Tuning a nanobody against a Cetobacterium protein

A helical isoleucine stands out in this largely polar binding site, offering a hydrophobic surface to three side chains of the starting nanobody. It belongs to the target, a putative Se/S carrier protein-like domain-containing protein from Cetobacterium. All structures and binding effects described here are predicted rather than measured.

Target sequence: MNQEIFLLLAAESTHLVMKIEKILLDNNLVVRVIPLPTELKATCGLSVKCNMEDLEIIKKLLKENEVQVDFYKGSKIGFKKEFELLTF

Starting nanobody: EVKLVESGGGLVQPGGSLRLSCAASGFLSNVDGQGWYRQTPGKQRDLVADIRIKGKALYGDSVKGRFTISRDNTKNTVYLQMNSLKPEDTAVYYCARTIAEGDFTKYYWGQGTQVTVSS

Predicted complex (target, then binder):
């Protein structure tokens, strides 16, 4: 059974999503901008998908750049997607 | 095949210092990150320090100001200088190298070295 665990960053604006993408790409991290999953309530239609293993590095980079985002642990099993808000 | 070997761990008194080394053999060029993580029993590995390919260093909040990550590319070795050690720093320390490959990050881990800080 395939289970995918990933990090999802939900930001308040498209501008912030693009800023996050640039910061992460400049540091050679895996990043994809994707539509915000429908399982989450959305005011911004975009989000940033990352590897869960990079969580601590991403946290430090975004904190140092004063970027505010919601961090989610995403899991996908078959067709079902679940999201857990991470608090620090 | 890439092999990472940590050394420099041991027993040290509070306030003391240790220097960890992580030597790599057969390593490919273009690593995206090199770093140190630590783990205590029953907990997940925590980021201690990471140095990005372009030289930016990142630190865990509890070690910032006390630990310094550095690298010597001629020896293919990464170092962690640990100063002002506290009992809370007791853990198994793992070095890691990371490469971004398409949609995932590949982590290469060392075997770990024990650091014990106690009076």
């Amino acid at each position: 059974m395939n289970q995918e665990i990933f990090l999802l960053l939900a930001a308040e604006s498209t501008h912030l999503v693009m800023k996050i993408e640039k910061i992460l790409l400049d540091n050679n991290l895996v990043v994809r901008v994707i539509p915000l999953p429908t399982e989450l309530k959305a005011t911004c239609g975009l989000s940033v998908k990352c590897n869960m293993e990079d969580l601590e590095i991403i946290k430090k980079l975004l904190k140092e750049n004063e970027v505010q985002v919601d961090f989610y642990k995403g899991s996908k099993i078959g067709f079902k997607k679940e999201f857990e808000l991470l608090t620090f | 095949e890439v092999k990472l070997v940590e050394s420099g761990g041991g027993l040290v008194q509070p306030g003391g210092s240790l220097r960890l080394s992580c030597a790599a053999s057969g390593f490919l060029s273009n690593v995206d990150g090199q770093g140190w993580y630590r783990q205590t029993p029953g907990k997940q590995r925590d980021l201690v320090a990471d140095i990005r390919i372009k030289g930016k260093a990142l630190y865990g909040d509890s070690v910032k100001g006390r630990f310094t990550i550095s690298r010597d590319n001629t020896k293919n070795t990464v170092y962690l200088q640990m100063n002002s050690l506290k009992p809370e720093d007791t853990a198994v320390y793992y070095c890691a190298r990371t490469i971004a490959e398409g949609d995932f990050t590949k982590y290469y881990w060392g075997q770990g070295t024990q650091v014990t800080v106690s009076s």

Numbering runs sequentially along each chain, and residues belong to the binder unless marked as the target's. The starting nanobody is the first running best.

Problem. D103 in CDR3 forms a salt bridge with target R32. If the budget covers only mutants that improve binding, does D103I qualify?

Solution. It doesn't; predicted binding is flat. The salt bridge disappears, and the backbone of I103 hydrogen-bonds to target N51. Either the charge pair is worth little or the new bond offsets its loss.

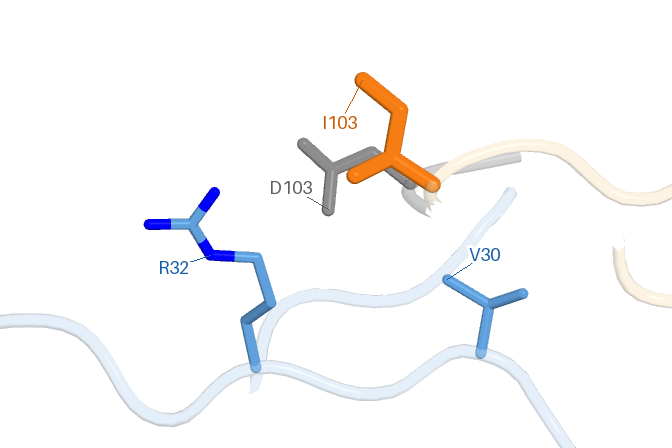
D103I beside target V30 and R32, with the old side chain gray, the new one orange and target residues blue. Only one of the repeated predictions is pictured each time, with dashes for its possible hydrogen bonds; only those that persist from model to model count as bonds in the text.

Problem. Y59 in CDR2 grazes target K60, while T105 in CDR3 hydrogen-bonds to target N51 and D54. Is Y59Q/T105V likely to hurt the interaction?

Solution. Yes, it is predicted to hurt badly, and no reliable bound arrangement emerges. Valine resembles threonine in shape but lacks its hydroxyl, a plausible cause, although Y59Q may share the blame.

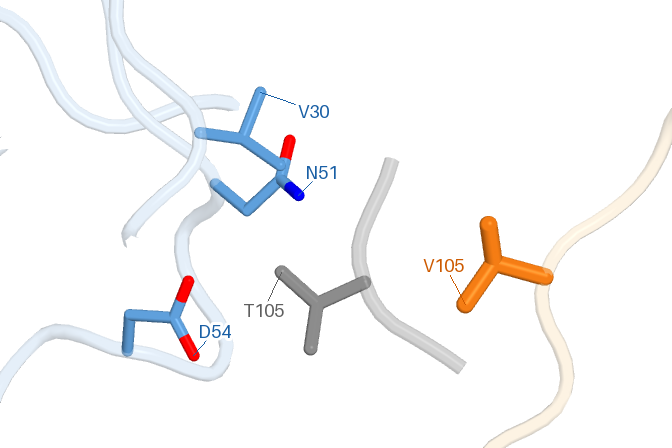
T105V overlaid on the earlier design's pose, near target V30, N51 and D54.

Problem. L58 in CDR2 rests against target L61. What is the expected effect of L58N on affinity?

Solution. A large predicted decrease, with no convincing placement on the target. A polar amide is probably a poor substitute where two leucines shield each other from water.

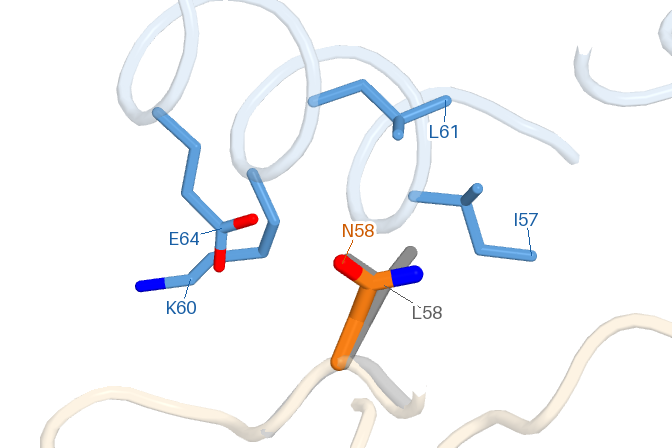
L58N overlaid on the earlier pose, near target I57, K60, L61 and E64.

Problem. R52 in CDR2 hydrogen-bonds to the backbone of target N27 and lies against target N27 and I57. Does R52K outperform the running best?

Solution. No, it is predicted to underperform severely, and its binding position is uncertain. Lysine preserves the charge, so arginine's reach or its flat guanidinium group seems to matter.

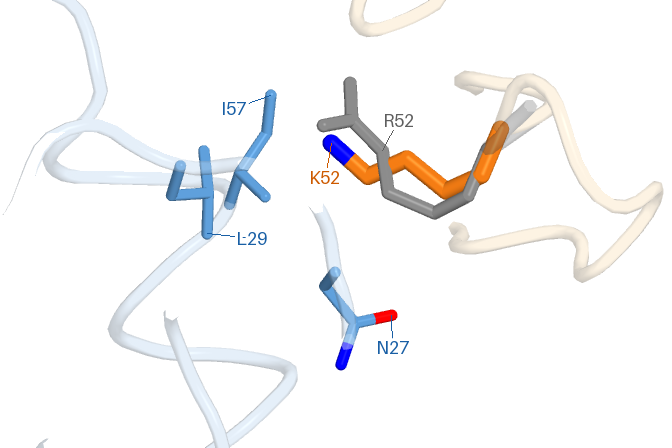
R52K overlaid on the earlier pose, near target N27, L29 and I57.

Problem. R52Q replaces the same arginine, which touches target N27 and I57, with a neutral amide. Is binding worse or better?

Solution. Far worse in the prediction, again without a dependable complex. Glutamine can donate hydrogen bonds, but a shorter, uncharged donor apparently does not suffice.

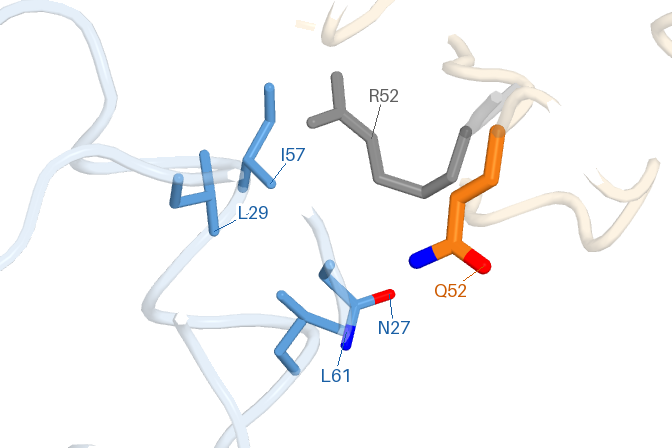
R52Q overlaid on the earlier pose, near target N27, L29, I57 and L61.

Problem. D103E lengthens the acidic side chain that pairs with target R32. Does it give the target a stronger partner?

Solution. No, the modelled partner is about equivalent. E103 keeps the salt bridge and adds a backbone hydrogen bond to target N51. Since isoleucine also fares similarly, this side chain seems to contribute little.

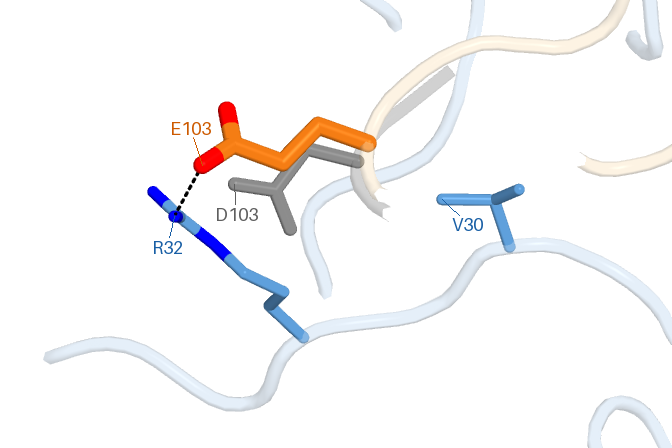
D103E beside target V30 and R32.

Problem. R52 contacts target N27 and I57, and D103 pairs with target R32. Does R52F/D103A earn a place in a budget reserved for improved binders?

Solution. It doesn't; computed binding falls steeply, and no trustworthy pose remains. The earlier single changes point to the loss of R52, though this pair cannot separate the effects.

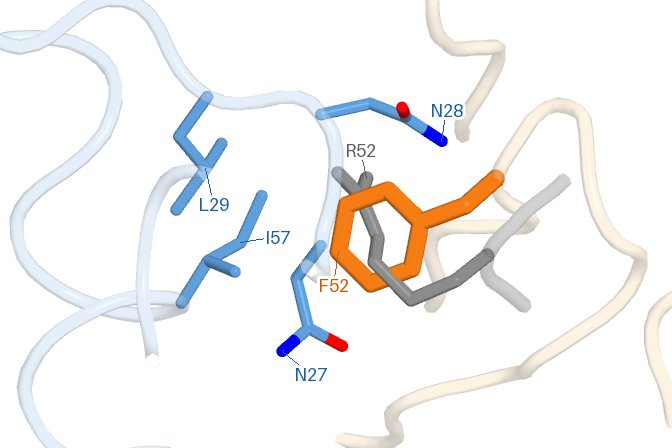
R52F with target N27, N28, L29 and I57.

Problem. D32 in CDR1 touches and hydrogen-bonds to target N28, while F104 in CDR3 brushes target V30 and N51. Is D32V/F104K likely to harm the interaction?

Solution. No, it is predicted to help greatly, and this mutant becomes the running best. V32 sits against target N28 without the hydrogen bond, and K104 only skims target E4, V30 and N51. Elsewhere, K54 gains a hydrogen bond to the backbone of target D26. Valine may avoid the cost of partly burying an acid against an acid-rich site, but this mutant alone cannot assign the credit.

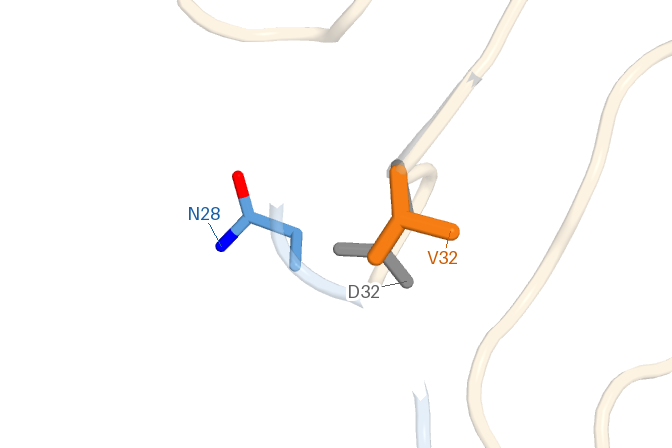
D32V beside target N28.

Problem. T98 in CDR3 makes no lasting contact with the target. What should T98S do to affinity?

Solution. An increase is predicted, so T98S joins D32V/F104K in the running best. S98 has no steady contact either, while K54 trades its bond to target D26 for packing against target N28. The contacts do not clearly explain the gain; losing a methyl group may let the loop settle differently.

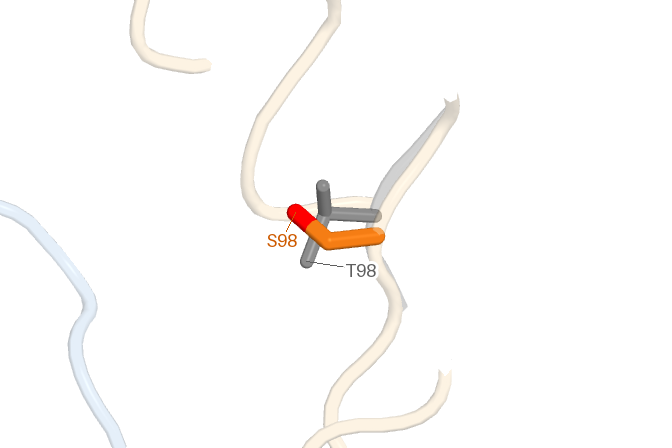
T98S, with no target residue close enough to draw.

Problem. In the running best, R52 now simply leans on target N27. Does R52N bind more strongly?

Solution. No, its computed binding is far weaker. N52 only grazes target D26, N27 and N28. Although V32 gains contact with target L29, K54 loses target N28, and K56 loses target L61 and E64. The arginine may therefore help seat the whole of CDR2.

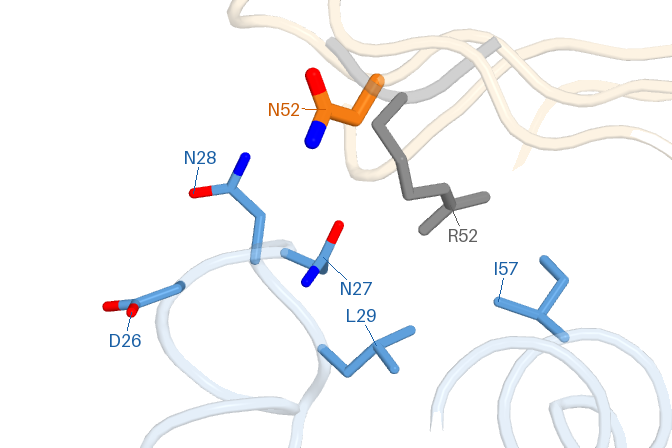
R52N with target D26, N27, N28, L29 and I57.

Problem. T105 nestles against target N51 and D54, hydrogen-bonding to both, with a further bond from its backbone to target N51. Is binding worse or better with T105H?

Solution. Much worse, by prediction. H105 keeps a bond to target D54 but turns to target L29, V30 and the backbone of target N28. Both it and D103 lose their bonds to target N51, and K54 shifts from target N28 to D26. The ring is probably too bulky for the niche threonine fills.

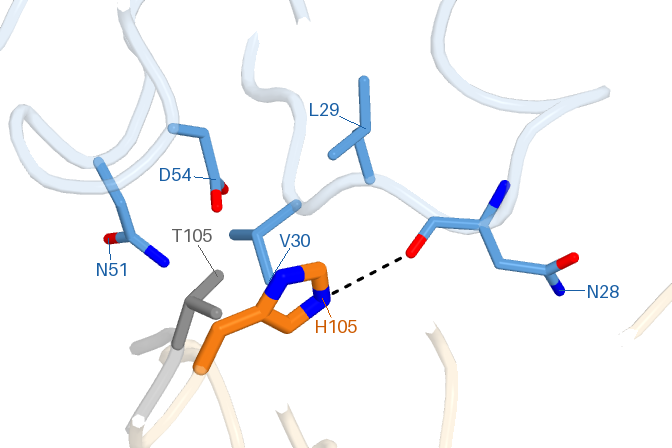
T105H with target N28, L29, V30, N51 and D54.

Problem. In CDR2, K54 rests on target N28 and Y59 brushes target K60. Does K54R/Y59F make a stronger partner than the running best?

Solution. No, a roughly equal one is predicted, and neither change is kept. R54 and F59 make the same contacts as their predecessors, suggesting that either basic side chain serves and that the tyrosine hydroxyl is dispensable.

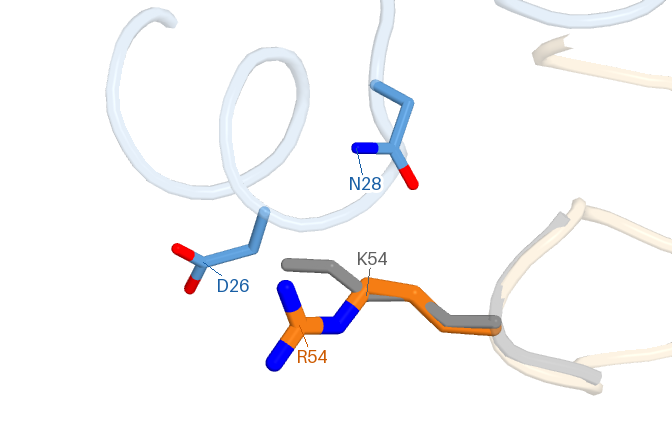
K54R beside target D26 and N28.

Problem. R52 lies against target N27, and K104 skims target E4, V30 and N51. With funds only for better binders, does R52F/K104H qualify?

Solution. It doesn't; modelled binding drops sharply. F52 presses against target N27, I57 and L61, while H104 stays peripheral. V32, K54 and D103 gain contacts with target L29, D26 and R32, respectively. However, I53 and K54 leave target N28, and T105 loses its backbone bond to target N51. Given the other mutants at position 52, R52F is the likelier culprit despite its extra packing.

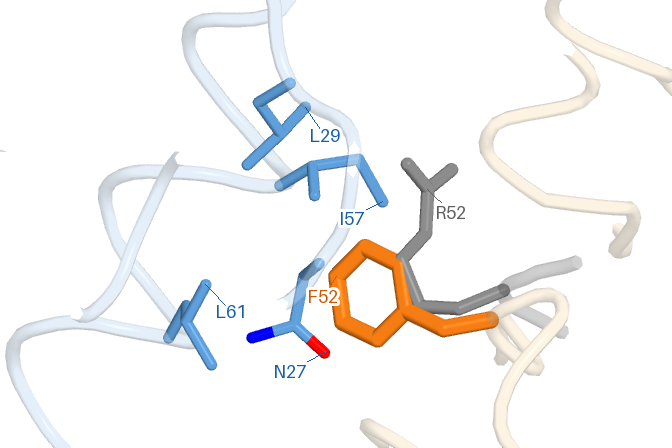
R52F with target N27, L29, I57 and L61.

Problem. K104F restores the starting phenylalanine where lysine lightly touches target E4, V30 and N51. Is it likely to hurt?

Solution. No, the predicted interaction stays about the same, and the running best keeps K104. F104 only brushes target V30 and N51. This reversal suggests that D32V supplies most of the gain from D32V/F104K.

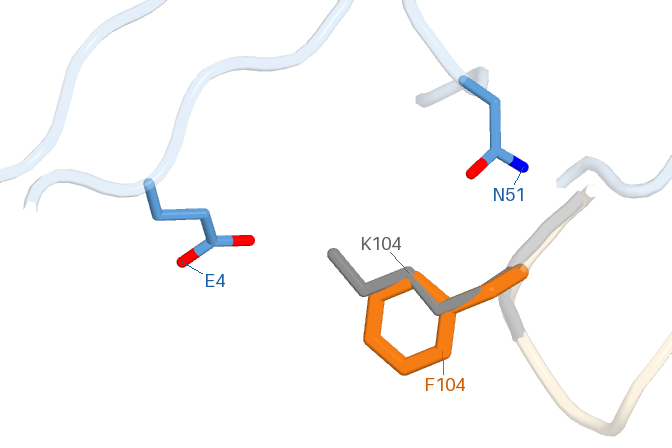
K104F beside target E4 and N51.

Problem. K56 in CDR2 lies along target L61 and forms a salt bridge with target E64, while the backbone of D103 bonds to target N51. What affinity is expected for K56F/D103L?

Solution. A much lower predicted affinity. F56 makes only glancing contact with target N27, L61 and E64, whereas L103 keeps the backbone bond and rests on target R32. Position 103 tolerates isoleucine in the starting design, so losing the lysine is the more probable cause, though it is not tested alone.

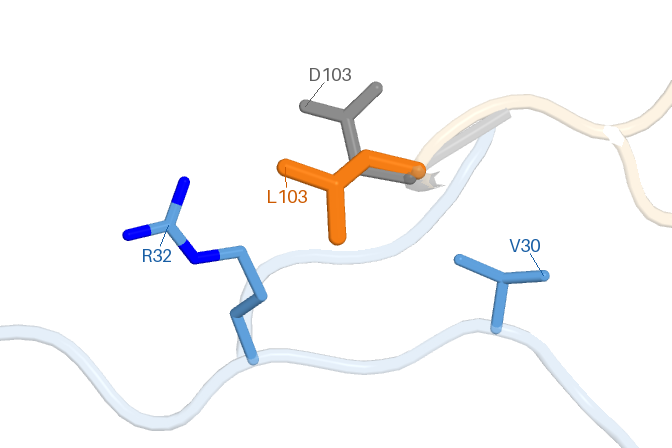
D103L beside target V30 and R32.

Problem. Y59 grazes target K60, and A100 in CDR3 grazes target V30. Is binding worse or better with Y59D/A100G?

Solution. Predicted binding is worse, even though D59 gains a salt bridge and a backbone hydrogen bond to target K60. G100 has no stable contact. Losing the aromatic ring or loosening CDR3 with glycine could outweigh the new bonds, but the contacts do not settle it.

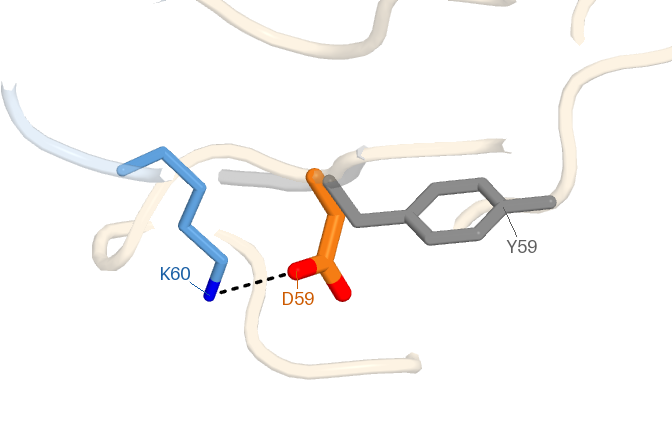
Y59D beside target K60.

The best design overall is D32V/T98S/F104K. It is predicted to bind far better than the start, with moderate confidence in the modelled interface.

Final sequence: EVKLVESGGGLVQPGGSLRLSCAASGFLSNVVGQGWYRQTPGKQRDLVADIRIKGKALYGDSVKGRFTISRDNTKNTVYLQMNSLKPEDTAVYYCARSIAEGDKTKYYWGQGTQVTVSS

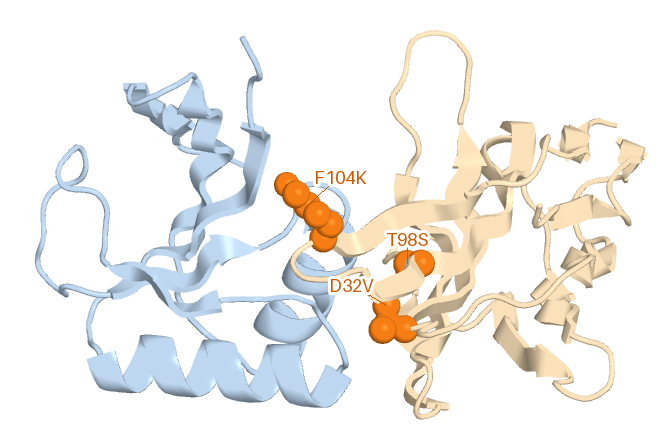
The final complex, with the target pale blue, the binder pale orange and side chains that differ from the start as orange spheres.

The predictions favor a binder that covers target I57 and L61 and matches the polar groups around them. That means a hydrophobic leucine at 58, arginine at 52 against target N27, a small hydroxyl-bearing threonine at 105 against target N51 and D54, and probably lysine at 56 to reach target E64. They also prefer serine to threonine at 98 and, by inference, valine to aspartate at 32, beside target N28. Framework L47 and D61, along with D50, I53 and Y107, complete the interface but remain untested.

Positions 54, 103 and 104 appear to allow some variation. The predictions argue against replacing R52, even with lysine, against a polar amide at 58 or a bulky ring at 105, and against assuming that an added salt bridge or extra packing will strengthen binding.